Tuning an antibody Fv against a MutT protein

The starting design is an antibody Fv modelled against DNA mismatch repair protein MutT from Candidatus Woesearchaeota. All structures and outcomes here are computed predictions, plausible but untested by experiment.

Target: MKYDNPIPTVDLVIEYEDGIVIIERAGTPKGYALPGGHVDYGESTETAAIREAKEETNLDVSNLKLIGVFSDPLRDSRGHRMSIAYSAKGMGELKRGSDAKTVQVYSLDQIPKLAFDHDDILMRYKQNENH

Starting design: VH: QVQLQQSGPGLVKPSGTLSLTCAVSGASDDIVYLWSWVRQSPGRGLEWIGGIFKNGVTNYSPSLKSRVTMSVDQPKNQFSLHLTSVTAADTAVYYCARLTKDDAYWGQGTLVTVSS VL: DIQLTQSPSSLSVSVGDRVTITCRASQAIFTKVAWYQQKPGKAPKLLLYAADTLQSGVPSRFSGSGSGTDFTLTISSLQPEDFATYYCQHQSSLSFFGGGTKVEIK

The predicted pose of the binder on its target:
């Protein structure tokens, strides 16, 4: 029997050159978002976070720290998805992935409004940074 | 676009069962949403009764949980409310609603009176 | 269960006034708050979602703010069509409403 399970995803607050990496989405919903995506079968969430960072931003990430699990059934209108969110340090040359319209670095206080519940992820990140 | 049409009797005897149906048209199947029932007693505020996802998973208000059931009929794109053992306190306007993260659609409302 | 407490329960105001309505959650809910307007005999109408995001077609005099437990709805300059009852709602699979705030003509 099949079970109706939510889809696990990861999202990243990537620290890069004194800012945070934000993508502009090419697809639905349009707008700005944290880099991220689905956890593939056979991956840990840490492995998925590293892979998605590389695919979407071309950055190698390290120092992954768990921000939290964001699991409200209505957080993503496309389907019941939960997010395991990490902060990380990015290294390398920033380049957009094929699924993004743009990728940019923002100072923490100038980040635009984000899609999904990614502003809530960022809020928790800020709280953790400030202790 | 998305329209919610309510049907069901507006008069129910005490101790009986209140039964309402909400038919949904124009909705996309690829959007996660909660099909809800909300009521409002005369001169009072909105009270969320419960909700049902399209796959049949339900969430009920704790105060009503023992008397409420909801169901979905996917082929007909309809969802229903049953509230048992009604009293005069259950007299209210009943609304169905479809909720998403960024939108809400409401039925027209049905006054249900609990009276002998 | 998360409870929402609105204040005040009613306001007597004049056209042109700035109106502020508050909603307090019993536990932190990030920005997961919607605001509704309801006129007598009508179904509620969604004004804002995600605490501060204006629904399409809602006039810009309406705004929202807050995160965590404390949320506000502000009407910057009240218009005649804004006399109504306003409700906050927790945007979750347990979609509880606040008790409502009736905005009346002075």
């Amino acid at each position: 029997m099949k079970y109706d399970n939510p889809i696990p995803t990861v999202d990243l607050v990537i620290e890069y050159e004194d800012g945070i990496v934000i993508i502009e989405r090419a697809g639905t919903p349009k707008g700005y978002a944290l880099p991220g995506g689905h956890v593939d079968y056979g991956e840990s969430t840490e492995t998925a976070a590293i892979r998605e960072a590389k695919e979407e931003t071309n950055l190698d990430v390290s120092n992954l720290k768990l921000i939290g699990v964001f699991s409200d059934p209505l957080r993503d209108s496309r389907g019941h998805r939960m997010s395991i969110a990490y902060s990380a340090k990015g290294m390398g040359e920033l380049k957009r992935g094929s699924d993004a319209k743009t990728v940019q670095v923002y100072s923490l206080d100038q980040i635009p409004k984000l899609a999904f519940d990614h502003d809530d992820i960022l809020m928790r990140y800020k709280q953790n940074e400030n202790h | 676009q998305v329209q919610l049409q309510q049907s069901g009797p507006g008069l129910v005897k005490p101790s009986g069962t209140l039964s309402l149906t909400c038919a949904v048209s124009g909705a996309s199947d690829d959007i996660v949403y909660l099909w809800s029932w909300v009521r409002q007693s005369p001169g009072r505020g909105l009270e969320w009764i419960g909700g049902i996802f399209k796959n049949g998973v339900t969430n009920y208000s704790p105060s009503l949980k023992s008397r409420v059931t909801m169901s979905v009929d996917q082929p007909k794109n309809q969802f229903s409310l049953h509230l048992t053992s009604v009293t005069a306190a259950d007299t209210a306007v009943y609304y169905c609603a479809r909720l998403t993260k960024d939108d809400a659609y409401w039925g027209q409302g049905t006054l249900v009176t609990v009276s002998s | 269960d998360i409870q929402l407490t609105q204040s005040p329960s009613s306001l007597s105001v004049s056209v042109g006034d700035r109106v502020t309505i508050t909603c307090r959650a019993s536990q932190a809910i990030f920005t997961k708050v919607a605001w509704y307007q309801q006129k007598p005999g009508k179904a509620p109408k969604l004004l804002l979602y995600a605490a501060d995001t204006l629904q399409s077609g809602v006039p810009s005099r309406f705004s929202g703010s807050g995160s965590g437990t404390d949320f506000t709805l502000t009407i910057s300059s009240l218009q005649p069509e804004d006399f109504a009852t306003y409700y906050c709602q927790h945007q979750s699979s347990l979609s509880f409403f606040g008790g409502g705030t009736k905005v009346e003509i002075k």

Numbering is sequential along each chain. Binder residues are marked heavy or light, and unmarked residues belong to the target.

Light Phe30 lies against Phe70 and the helical residues Asp120 and Arg124. Light Lys32 forms salt bridges with Asp117 and Asp120, while light Asp52 pairs with Lys113. The heavy chain meets the target's loops, including Pro73, Leu74, Ser77 and Phe116. Each mutant is compared with the parent, the best design so far.

1. Q: Do heavy Leu99 to Phe and light Thr31 to Tyr make a better binder? A: Yes, they are predicted to, and this mutant becomes the parent. In CDR-L1, light Tyr31 gives up a side-chain hydrogen bond to Asp120, keeps the backbone one, and rests against Asp119, Asp120 and Met123. In CDR-H3, heavy Phe99 grazes Leu74, which heavy Phe53 releases. Broader coverage of the helix may explain the gain, but neither replacement is tested alone.

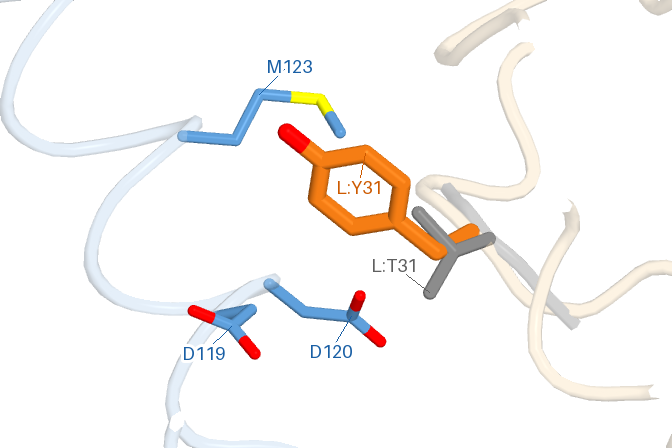
Light Thr31 to Tyr beside Asp119, Asp120 and Met123, with the old side chain gray, the new one orange and target residues blue. Throughout, dashed lines are the polar contacts of just the one model drawn; the discussion ignores those that don't recur across predictions.

2. Q: Does the mutant with heavy Val32 to Thr, heavy Tyr33 to Leu and light Phe30 to Asn retain less affinity than the parent? A: Yes, far less is predicted, and it has no reliable placement. In the parent's CDR-H1, heavy Val32 meets Ser77 and Gly79, and heavy Tyr33 skims Leu74. Light Phe30 now also covers Met123, in a patch that a small polar asparagine probably fills poorly.

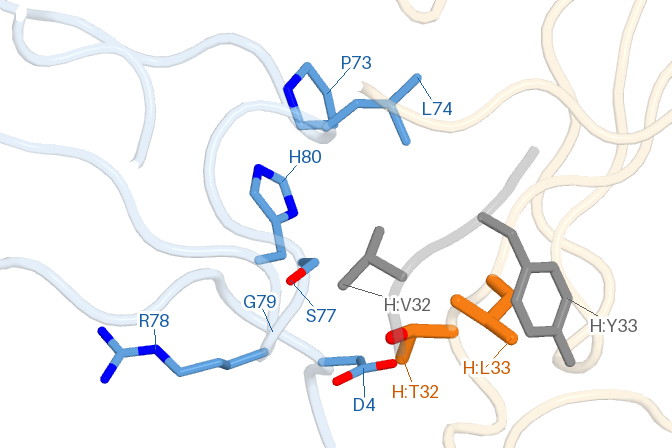
Heavy Val32 to Thr and heavy Tyr33 to Leu, laid onto the parent's pose near Leu74, Ser77 and Gly79.

3. Q: Should I expect heavy Phe53 to Leu, light Phe30 to Ile and light Lys32 to Arg to change binding? A: Yes, much for the worse in the model, which leaves the new contacts uncertain. Rings disappear from beside Pro73 and Phe70. Arginine keeps the positive charge, but its broader tip may fit less well between Asp117 and Asp120.

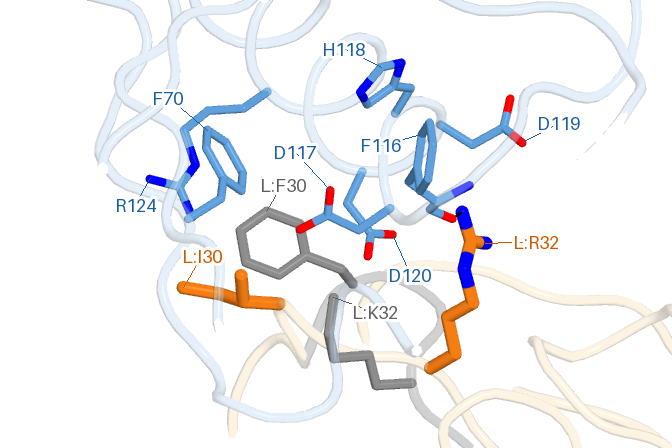
Light Phe30 to Ile and light Lys32 to Arg near Phe70, Asp117, Asp120 and Arg124.

4. Q: Would you keep or drop light Phe30 to Leu with light Ser93 to Gly? A: Drop it; predicted binding suffers badly, and no convincing complex emerges. Leucine is hydrophobic but lacks the flat face that met Phe70, while glycine removes the CDR-L3 side chain beside Pro73. Either could matter.

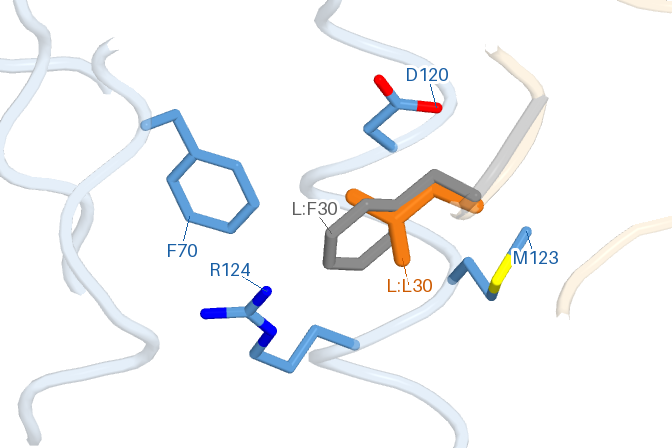
Light Phe30 to Leu beside Phe70, Asp120, Met123 and Arg124.

5. Q: Do light Lys32 to Asn, light Ala50 to Trp and light Ser93 to Gln make a better binder? A: No, a far worse one is predicted, with its position unresolved. Asparagine cannot replace the salt bridges to Asp117 and Asp120. Tryptophan in CDR-L2 might also crowd Lys113, as glutamine might crowd Pro73.

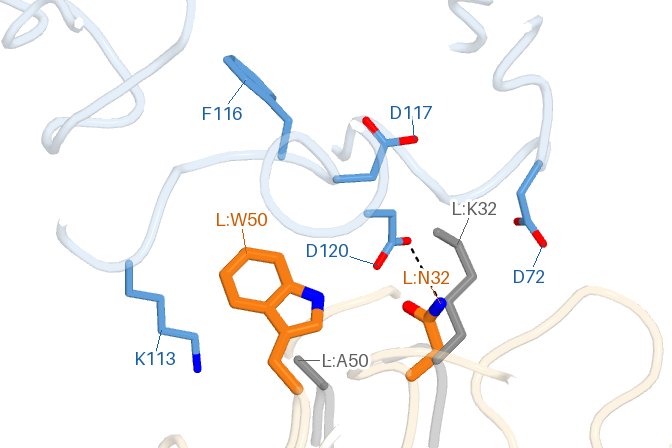
Light Ala50 to Trp and light Lys32 to Asn near Lys113, Asp117 and Asp120.

6. Q: Does light Phe30 to Leu with light Ser92 to Met retain less affinity? A: Yes, the computed loss is large. The ring against the helix is gone again, and a longer side chain replaces a CDR-L3 serine that only brushed Asp72 and Leu74. The model cannot say where it settles.

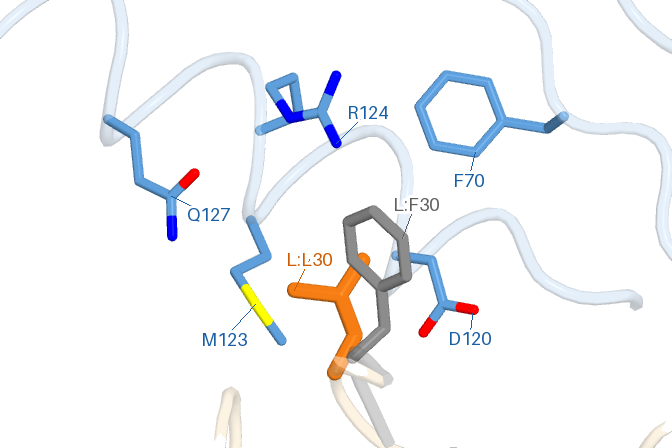
Light Phe30 to Leu, laid onto the parent's pose near Phe70, Met123 and Arg124.

7. Q: Should I expect heavy Phe53 to Tyr and light Ser92 to Met to leave binding intact? A: No, expect it to worsen sharply. The first adds a hydroxyl to the CDR-H2 ring on Pro73, and the second adds bulk near Asp72. With no dependable structure, the contacts do not explain the loss.

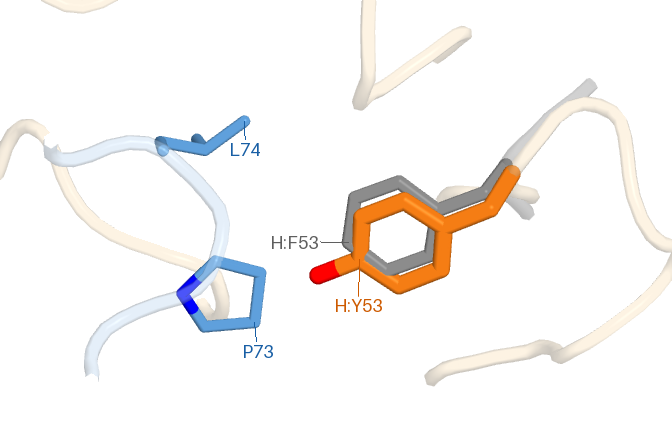
Heavy Phe53 to Tyr beside Pro73 and Leu74.

8. Q: Would you keep heavy Phe53 to Tyr with light Phe30 to Leu? A: Drop it; modelled binding falls steeply and the docking is unclear. The aromatic contacts with Pro73 and Phe70 are altered together, so their effects cannot be separated.

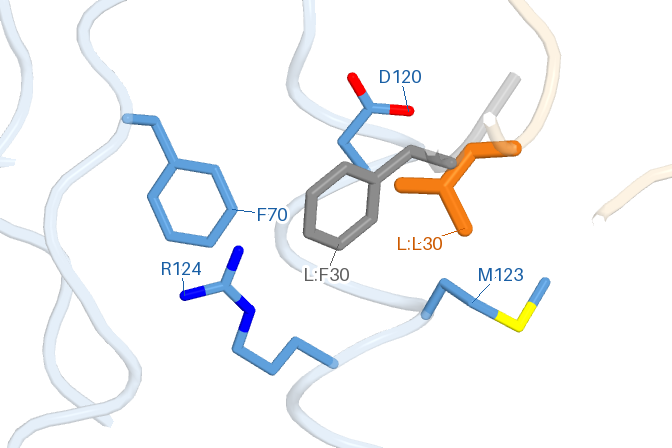
Light Phe30 to Leu with Phe70, Asp120, Met123 and Arg124.

9. Q: Do heavy Lys101 to Leu, light Phe30 to Leu and light Ser93 to Pro improve the binder? A: No, it is predicted to be far worse, with no settled fit. Besides the ring at the helix, it loses the CDR-H3 lysine lying against Phe116. Proline may also distort CDR-L3 beside Pro73.

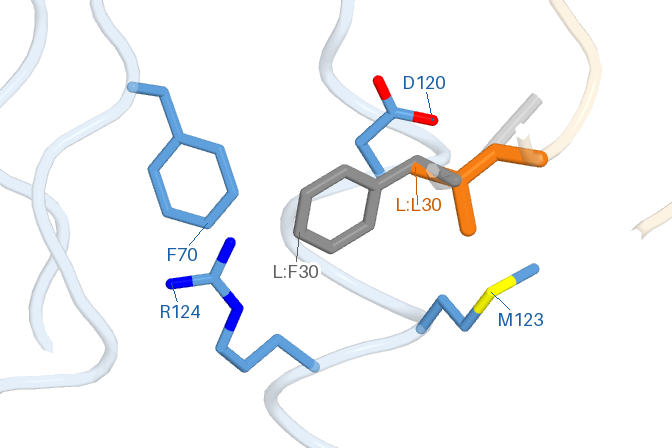
Light Phe30 to Leu near Phe70, Met123 and Arg124.

10. Q: Does heavy Asp29 to Ile with light Phe30 to Leu retain less affinity? A: Yes, much less in the model, which cannot place it reliably. Heavy Asp29 in CDR-H1 has no lasting target contact in the parent, so suspicion falls on losing light Phe30, although an indirect effect remains possible.

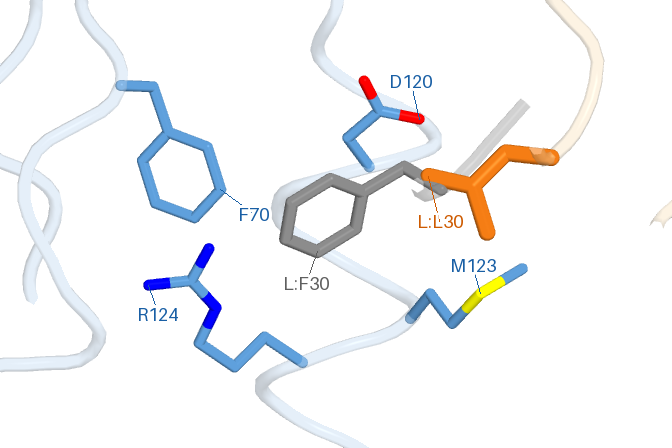
Light Phe30 to Leu alongside Phe70, Asp120 and Met123.

11. Q: Should I expect heavy Lys101 to Pro and light Tyr31 to Thr to change binding? A: Yes, predicted binding becomes far worse and its geometry uncertain. Returning to threonine removes the ring covering Asp119 and Met123, while proline may bend CDR-H3 away from Phe116.

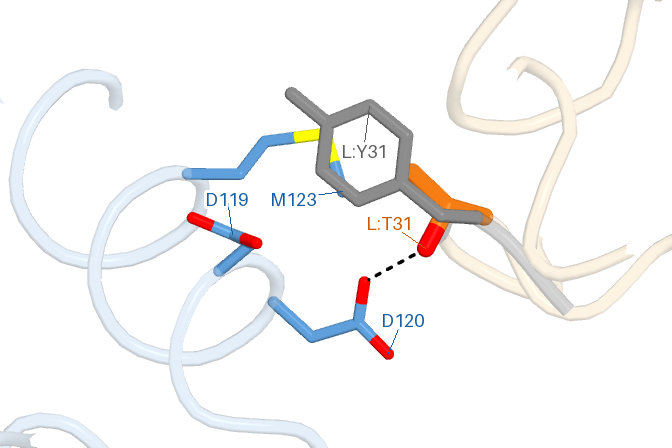
Light Tyr31 to Thr beside Asp119, Asp120 and Met123.

12. Q: Would you keep heavy Val32 to Asn with light Ser93 to Gly? A: Keep it; predicted binding improves, making this the parent. Light Gly93 trades packing against Pro73 for a backbone hydrogen bond to Asp72, perhaps through added flexibility. Heavy Asn32 loses valine's contacts with Ser77 and Gly79, but heavy Ile31 reaches Arg78 and heavy Lys101 hydrogen-bonds to the Leu114 backbone. The same glycine appears in mutant 4, which again casts suspicion on light Leu30.

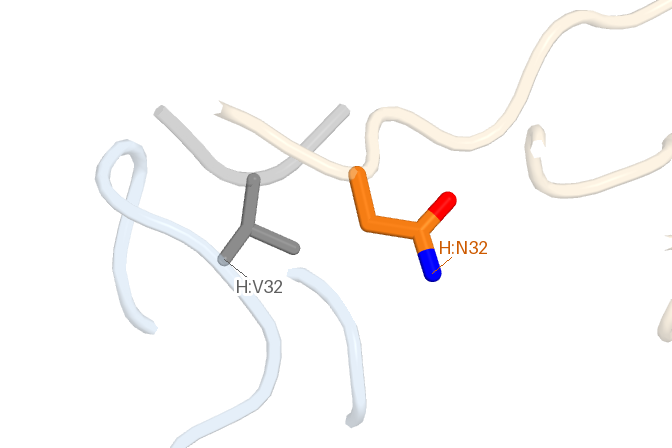
Heavy Val32 to Asn, with the old binder laid onto the new pose and no target residue close enough to draw.

13. Q: Do heavy Asp30 to Asn, light Phe30 to Leu and light Ser92 to Met make a better binder? A: No, a far worse one by prediction, lacking a clear binding mode. In the parent, heavy Asp30 in CDR-H1 makes no stable contact and light Ser92 only glancing ones, so the lost ring is the likeliest cause.

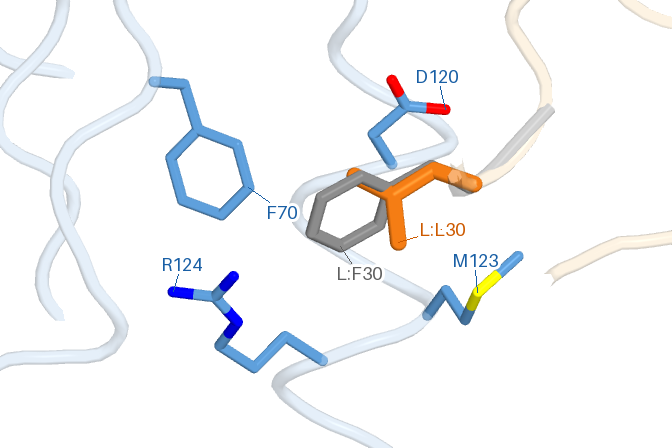
Light Phe30 to Leu, laid onto the parent's pose beside Phe70, Asp120, Met123 and Arg124.

14. Q: Does heavy Tyr33 to His with light Ser92 to Met retain less affinity? A: Yes, far less is expected, and the new contacts are unresolved. Heavy Tyr33 only grazed Ser77, as light Ser92 did Asp72 and Leu74, which leaves so large a drop unexplained.

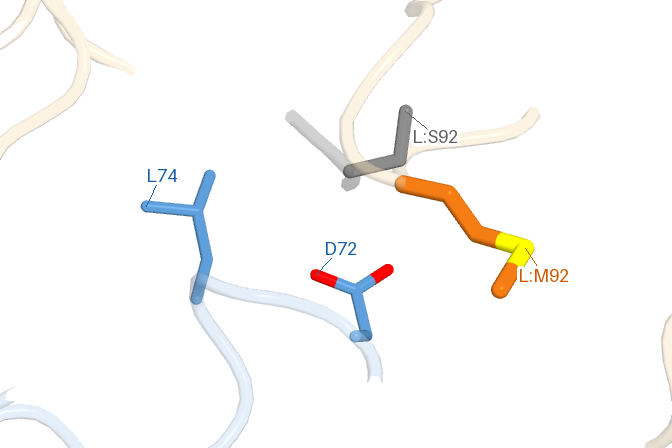
Light Ser92 to Met beside Asp72 and Leu74.

15. Q: Should I expect heavy Trp35 to Asp, heavy Phe53 to Tyr and light Ser92 to Met to change binding? A: Yes, much for the better in the model, and this becomes the parent. Heavy Tyr53 settles onto Pro73 and light Met92 onto Asp72, firming up faint contacts. Heavy Asn32 now hydrogen-bonds to the backbone of Pro73, Asp76 and Ser77, while the contacts gained in mutant 12 disappear. Heavy position 35, in CDR-H1, has no steady contact before or after, but might reshape its loop. The other two replacements fare badly in mutant 7, so they seem to depend on heavy Asp35, the newer parent, or both.

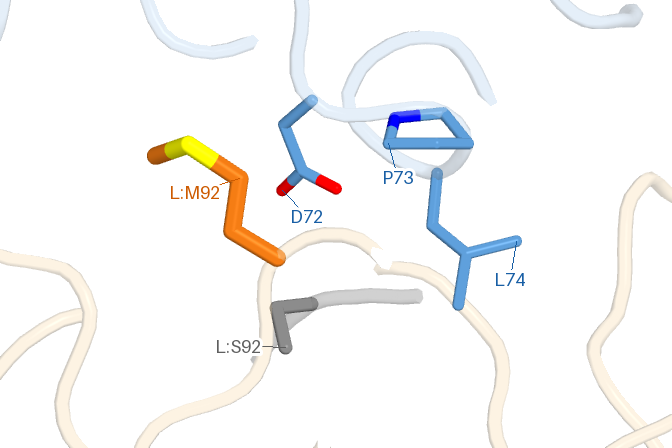
Light Ser92 to Met beside Asp72, Pro73 and Leu74.

16. Q: Would you keep heavy Asn32 to Gly with light Met92 to Val? A: Drop it; computed binding suffers greatly, with no trustworthy arrangement. Glycine has no side-chain amide to bond with the backbone of Pro73, Asp76 and Gly79, and the shorter, branched valine may not reach Asp72.

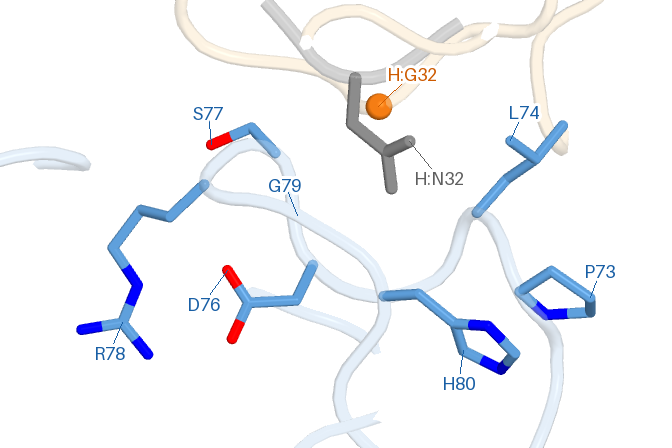
Heavy Asn32 to Gly near Pro73, Asp76, Ser77 and Gly79.

17. Q: Do heavy Asp30 to Arg and heavy Tyr53 to Arg make a better binder? A: No, the prediction is far worse and the placement doubtful. Heavy Asp30 brushed Ser77 and Arg78, so a positive charge there may be repelled. The other arginine removes the ring against Pro73.

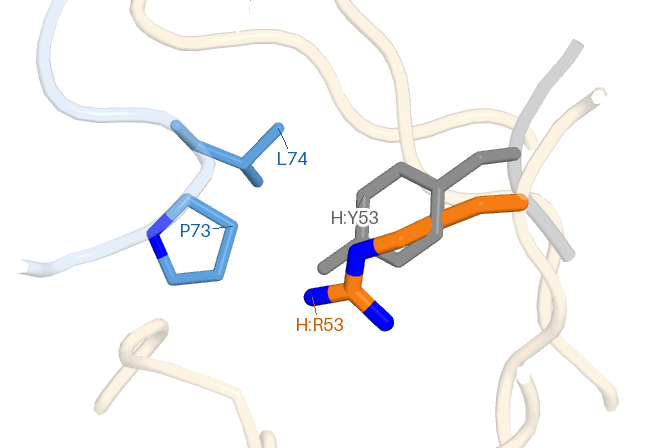
Heavy Tyr53 to Arg beside Pro73 and Leu74.

The best design overall is mutant 15, predicted to bind far better than the start through a confidently modelled interface. It carries heavy Asn32, Asp35, Tyr53 and Phe99, and light Tyr31, Met92 and Gly93.

Final design: VH: QVQLQQSGPGLVKPSGTLSLTCAVSGASDDINYLDSWVRQSPGRGLEWIGGIYKNGVTNYSPSLKSRVTMSVDQPKNQFSLHLTSVTAADTAVYYCARFTKDDAYWGQGTLVTVSS VL: DIQLTQSPSSLSVSVGDRVTITCRASQAIFYKVAWYQQKPGKAPKLLLYAADTLQSGVPSRFSGSGSGTDFTLTISSLQPEDFATYYCQHQMGLSFFGGGTKVEIK

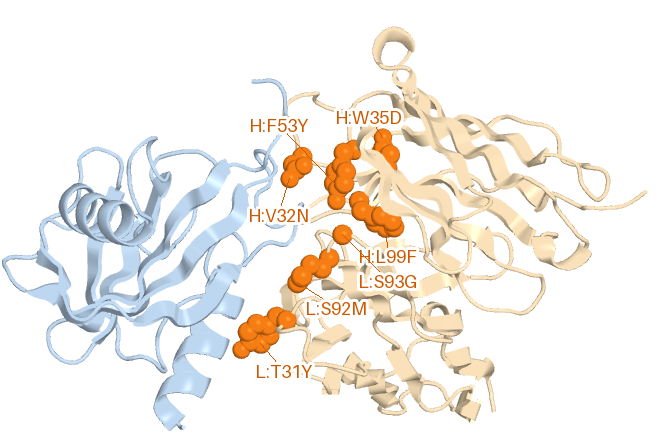
The final complex, with the target pale blue, the binder pale orange and side chains that differ from the start as orange spheres.

The predictions favor aromatic rings at light positions 30 and 31, covering Phe70 and the helix from Asp119 to Arg124. Complementary charges lie alongside: light Lys32 against Asp72, Asp117 and Asp120, and light Asp52 against Lys113. Heavy Lys101 rests on Arg75 and Phe116. Along the target loop from Asp72 to Gly79, the favored combination is an amide at heavy 32 for backbone hydrogen bonds, a ring at heavy 53 for Pro73, and methionine at light 92, which succeeds only alongside heavy Asn32, Asp35 and Tyr53 and light Gly93.

The predictions most consistently disfavor replacing light Phe30, even with leucine or isoleucine. Mutants that replace either interface lysine or remove the ring at heavy 53 also fare badly. Because replacements always come in groups, these preferences apply to combinations more firmly than to any single residue.